Q: The target is a reverse transcriptase zinc-binding domain-containing protein from Portunus trituberculatus, possibly just one domain of it, and the binder is a 76-residue minibinder.

Target sequence: MNLALDPYCPWCISILETMNHFMLECPRFHSHRVVLQEQLRALGVTTFDLPTLLGATGIDSSRQSAVLRLTCAFLNKTNQLQRL

Starting design: QEEEKRKLMAEYQKKRIKFLKFMPKTYDKLEYYYDLSDKDPNYKYSESEKKELDKIQKERRKKASELIEVEKKLQQ

Folding the sequences together gives this model.
């Protein structure tokens, strides 16, 4: 099976597996996403989009490390780094 | 048109894989530098540390922006 070459989400019918889909939308990761959002709110980060999660864009330097750490934990817990 | 889609998809997958492989390494480096200032609020980075931190931050921002840009085109 060439799952790494297939551009579609393995859990959602006919949906492209983009960073936007798996991080923000895919129901497979709903519980992980809720935890991530609560952790971000505890840091005072209410924006939930890819520039914030992947680049810490618009986040002051005192919180950037914490935001990126939470993103990395999400990627690890969802096994996205292993699927490569 | 169809060829353009295939090229864009291939570019996206390449950038996604690259980003996901480098993100943990980049984070470890950033955590090292942030931890130095967290442990000692008066810590001042040396000139070589400032240079490395700036390079790491620029690379991280660039990779993230490039991936997001291609993703936007892919979803059009």
């Amino acid at each position: 099976m060439n799952l790494a070459l297939d551009p579609y989400c393995p859990w959602c019918i006919s949906i492209l597996e983009t960073m936007n889909h798996f991080m923000l939308e895919c129901p497979r990761f709903h519980s992980h996403r809720v935890v991530l959002q609560e952790q971000l709110r505890a840091l005072g980060v209410t924006t939930f989009d890819l520039p914030t999660l992947l680049g810490a864009t618009g986040i002051d330097s005192s919180r950037q490390s914490a935001v990126l750490r939470l993103t990395c934990a999400f990627l690890n817990k969802t096994n996205q780094l292993q699927r490569l | 048109q169809e060829e353009e889609k295939r090229k864009l998809m291939a570019e996206y997958q390449k950038k996604r894989i690259k980003f996901l492989k480098f993100m943990p390494k980049t984070y470890d480096k950033l955590e090292y530098y942030y931890d130095l200032s967290d442990k000692d609020p008066n810590y001042k980075y040396s000139e070589s540390e400032k240079k490395e931190l700036d390079k790491i931050q620029k690379e991280r921002r660039k990779k993230a922006s490039e991936l997001i840009e291609v993703e936007k085109k892919l979803q059009q």

How does the starting design sit?

A: All structures and outcomes here are computed predictions, and none is measured in an assay. The binder lays two helices across a largely helical surface. On the first, F19, L20 and M23 meet a hydrophobic stretch of the target that includes L54, T71, L75, L81 and L84, while E31 forms a salt bridge with target R69. On the second, A64 and I68 rest against target L54, and E71 hydrogen-bonds to target T18 and the backbone of M19 and N20.

Q: Binder A64, in the second helix, lies against target L54. What does A64→G do?

A: The modelled interface deteriorates, and the starting design remains the baseline. No reliable binding pose emerges. Glycine removes the methyl group that meets the leucine and also tends to destabilize helices, so either effect could be responsible.

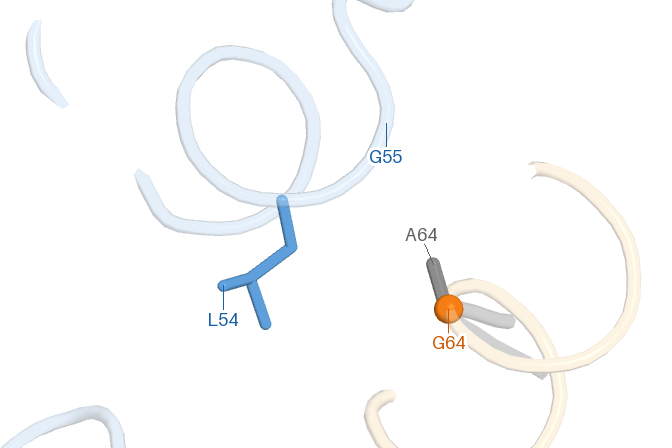
A64→G beside target L54 and G55, with the old side chain gray, the new one orange and target residues blue. Dashes in these pictures mark polar contacts in a single prediction; the text counts only contacts that most of the models share.

Q: In the binder's first helix, Y34 hydrogen-bonds to target Q64 and touches S65. How does Y34→H fare?

A: The predicted effect is positive, and this variant becomes the baseline. H34 turns to target R69, packing against it and forming a hydrogen bond. Elsewhere, binder P24 reaches target L81 and binder R60 bonds to the backbone of target L54, while binder Y27 leaves target L68. The smaller ring may let the helices settle differently.

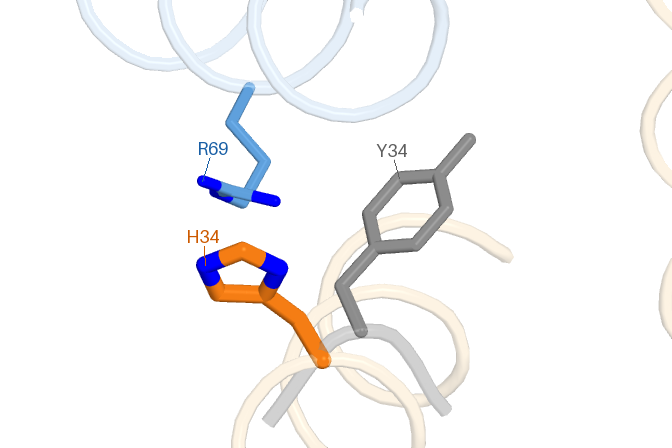
Y34→H near target R69, with the old binder laid onto the new pose.

Q: Binder Q13, in the first helix, only grazes target A4 and P7. What about Q13→R?

A: The predicted effect is neutral, so the baseline stays. Arginine brushes target D6 and P7 without forming a salt bridge. It probably engages too little to matter at this edge.

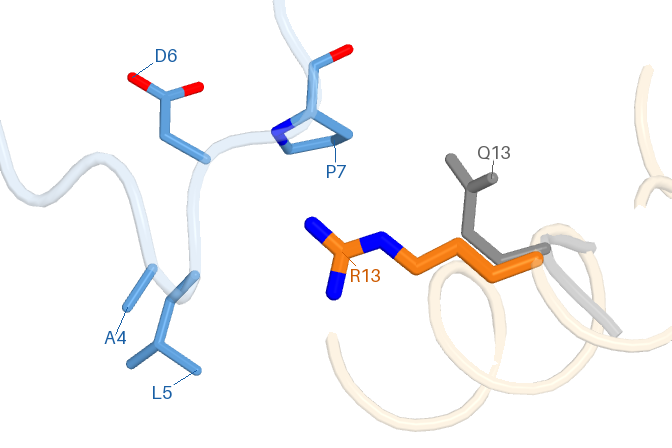
Q13→R with target A4, L5, D6 and P7.

Q: Suppose that lightly touching glutamine takes Q13→E, together with A64→V at the binder's contact with target L54?

A: The pair is computed to be unfavorable and is dropped. The binder has no dependable pose from which to read contacts. Glutamate might be repelled by nearby target D6, or branched valine might fit poorly in the helix, but the two cannot be separated here.

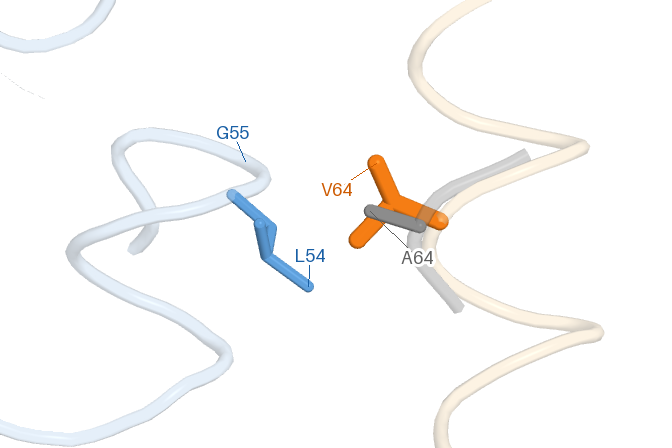
A64→V, one of the two mutations, beside target L54 and G55.

Q: Another variant combines Q13→E with E31→R. Binder E31, in the first helix, packs against target R69 and forms a salt bridge with it. What follows?

A: This is expected to be a weaker binder, and the baseline holds. Again the pose is uncertain. Replacing an attractive charge pair with two arginines is a plausible cause, though Q13→E is common to both double mutants and could contribute.

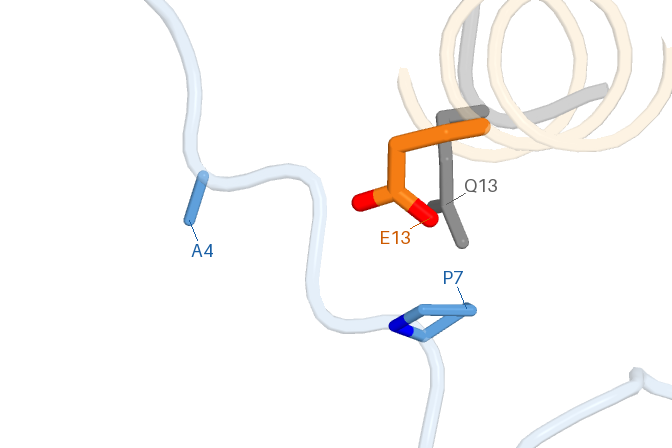
Q13→E, one of the two mutations, near target A4 and P7.

Q: Binder K21, in the first helix, touches target L84, and binder A64 touches target L54. What comes of K21→L with A64→V?

A: The predicted effect is negative, so neither is kept. Both new side chains retain their partners, but binder H34 loses target R69, and binder R60 loses its backbone bond to target L54. Valine may nudge the helices out of place, which would fit both variants containing it, although it is never tried alone.

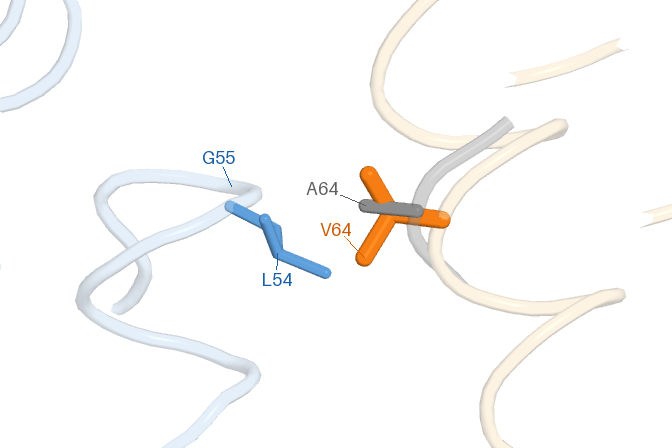
A64→V, here paired with K21→L, against target L54 and G55.

Q: In the baseline, first-helix M23 contacts target L68, T71 and C72, and second-helix Q57 hydrogen-bonds to target S65. What happens with M23→A and Q57→I?

A: The modelled interface improves, and both mutations enter the baseline. A23 only skims target C72 and L75, while I57 packs against target Q64, S65 and L68. Binder L30 now meets target R69, and binder R60 and R61 gain hydrogen bonds to target T71 and the G55 backbone, though H34 loses its hydrogen bond. Less bulk at 23 and a nonpolar surface at 57 may seat the binder better, but neither can be credited alone.

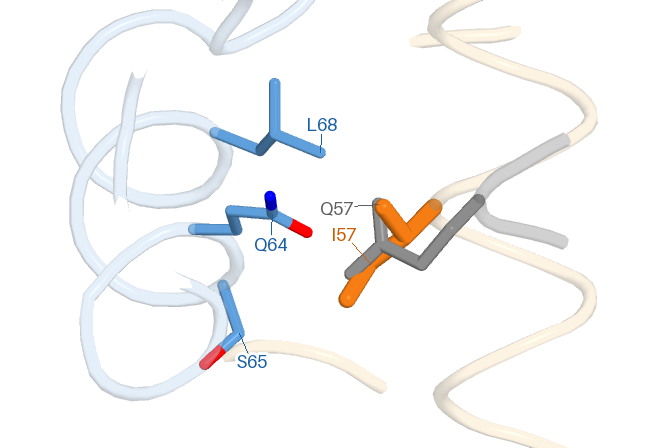
Q57→I, one of the two mutations, with target Q64, S65 and L68.

Q: Binder I68, in the second helix, nestles against target L50, P51 and L54. How does I68→K turn out?

A: It is expected to be a much weaker binder and is discarded. No convincing pose is found. Those three target residues are nonpolar, so lysine would probably have to shed water from its charge with no partner to compensate.

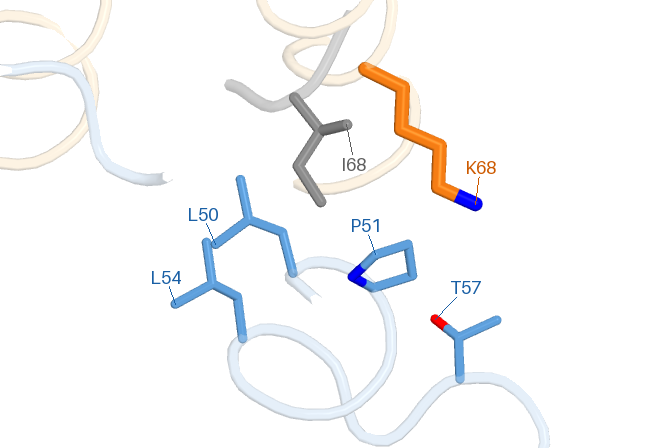
I68→K near target L50, P51, L54 and T57, with the variant laid onto the earlier design's pose.

Q: Binder L53, in the second helix, rests on target S65. What is the effect of L53→Y?

A: It is computed to be unfavorable, leaving the baseline as it is. Tyrosine keeps the contact and adds a hydrogen bond to the serine, and binder H34 regains its bond to target R69. These contacts do not explain the outcome, and they show that extra hydrogen bonds need not mean a better design.

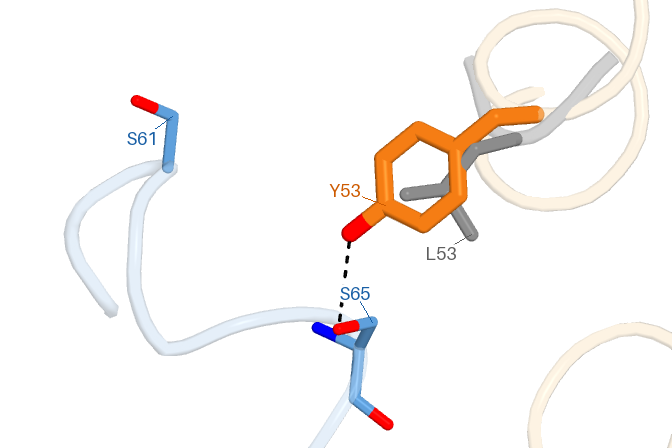
L53→Y beside target S61 and S65.

Q: Early in the first helix, binder M9 lies on target P7 and L16. What does M9→S change?

A: The modelled interface is about as good as before, and methionine stays. Serine hardly reaches target P7, while binder Q13 picks up a hydrogen bond to the backbone of target E17. The methionine's packing seems to contribute little.

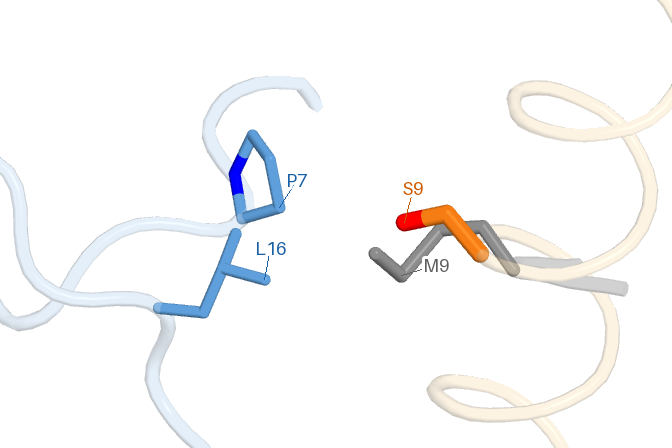
M9→S with target P7 and L16.

Q: Binder R16, in the first helix, packs against target M19 and sits close to the like charge of target R83. What about R16→I?

A: The predicted effect is strongly negative, and R16 is retained. The variant has no trustworthy pose, despite removing a possible repulsion. Arginine's long chain may cover the methionine while keeping a polar tip near water, which short, branched isoleucine cannot do.

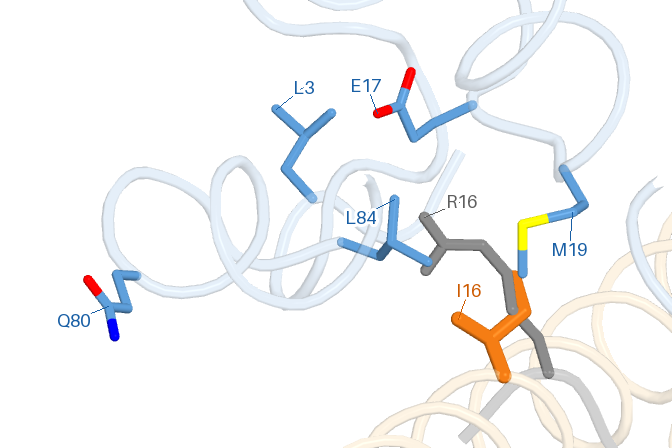
R16→I among target L3, E17, M19, Q80 and L84.

Q: Binder P24, within the first helix, touches target L81. How does P24→K do?

A: The modelled interface improves greatly, making this the new baseline. K24 contacts both target L81 and L84, although binder F19 loses target M19 and binder R60 loses its bond to target T71. Lysine's hydrocarbon stem can lie along the leucines with its charge exposed. Replacing proline also restores a backbone hydrogen-bond donor, so a more regular helix may be part of the gain.

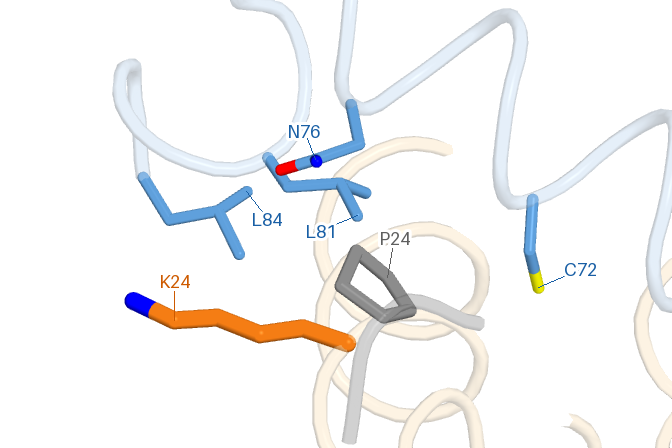
P24→K with target C72, N76, L81 and L84.

Q: Binder E69, in the second helix, has no consistent contact with the target. What does E69→A do?

A: It is computed to be neutral and is not carried forward. Alanine makes no lasting contact either, as suits a position outside the interface.

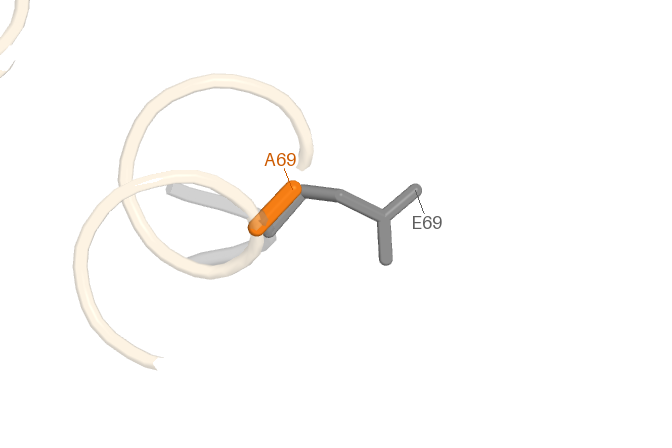
E69→A, with no target residue close enough to be drawn.

Q: First-helix L30 packs against target L68 and R69, and the binder's own I68 against target L50, P51 and L54. What results from L30→E with I68→M?

A: The pair is computed to be highly unfavorable, so the baseline stands. E30 makes only glancing contact with target L68, R69 and C72, and forms no salt bridge. M68 keeps all three partners. Binder R16 gains a salt bridge to target E17, but binder R60 loses target L54 and binder I57 loses target Q64. Lost nonpolar packing at 30 is a likely cause, though flexible methionine may also fit less well than isoleucine.

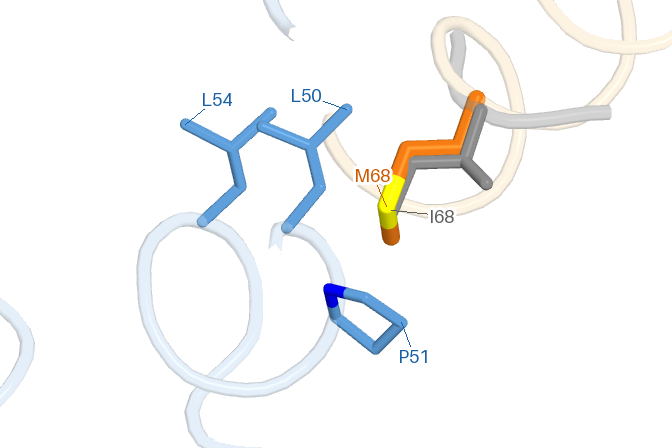
I68→M, one of the two mutations, against target L50, P51 and L54.

Q: Returning to binder M9 and its contacts with target P7 and L16, what about M9→L?

A: The predicted effect is negligible, and the baseline is unchanged. Leucine just brushes target L16. Together with the serine variant, this suggests a tolerant position.

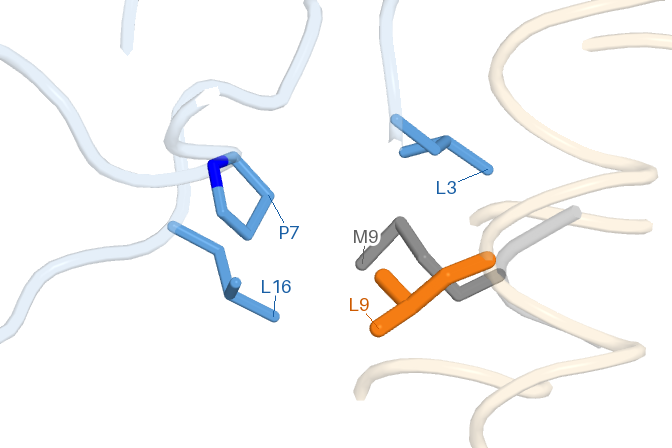
M9→L near target L3, P7 and L16.

Q: And at binder L53, which leans on target S65, what does L53→A do?

A: It is expected to be a weaker binder, so leucine stays. Alanine no longer holds any contact with the target. Since tyrosine also does worse, this spot may prefer a medium-sized aliphatic side chain.

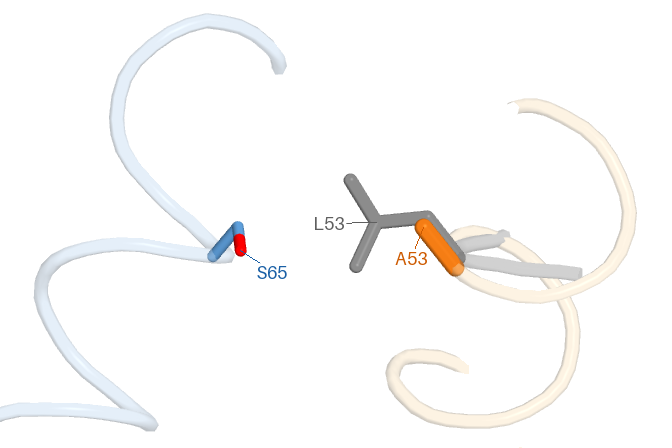
L53→A beside target S65.

Q: Which design comes out best overall?

A: The one carrying Y34→H, M23→A, Q57→I and P24→K. It is predicted to be a much stronger binder than the start, and its interface is modelled with confidence.

Final design: QEEEKRKLMAEYQKKRIKFLKFAKKTYDKLEYYHDLSDKDPNYKYSESEKKELDKIIKERRKKASELIEVEKKLQQ

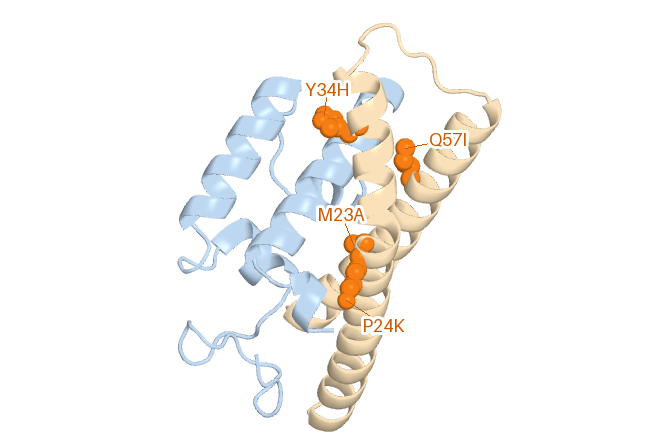
The whole final complex, with the target pale blue, the binder pale orange and side chains that differ from the start as orange spheres.

Q: What does this target want from a binder?

A: The predictions favor nonpolar cover for its leucine-rich surface, bordered by polar contacts. On the binder's second helix, that means isoleucine at 68 against target L50, P51 and L54, alanine at 64 against target L54, and leucine at 53 against target S65. Isoleucine at 57 suits target L68, with the caveat that its benefit is seen only alongside alanine at 23.

On the first helix, they favor arginine at 16 over target M19 and lysine at 24 along target L81 and L84. Around target R69 they favor histidine at 34 and, on evidence from paired mutations only, leucine at 30 and glutamate at 31. Binder F19, L20, R60, R61 and E71 also carry contacts, but are never varied. Positions 9 and 69 appear tolerant, and 13 accepts arginine, though both variants with glutamate there do worse.

The predictions argue against a charge at 68, isoleucine at 16, proline at 24, glycine and possibly valine at 64, and either tyrosine or alanine at 53.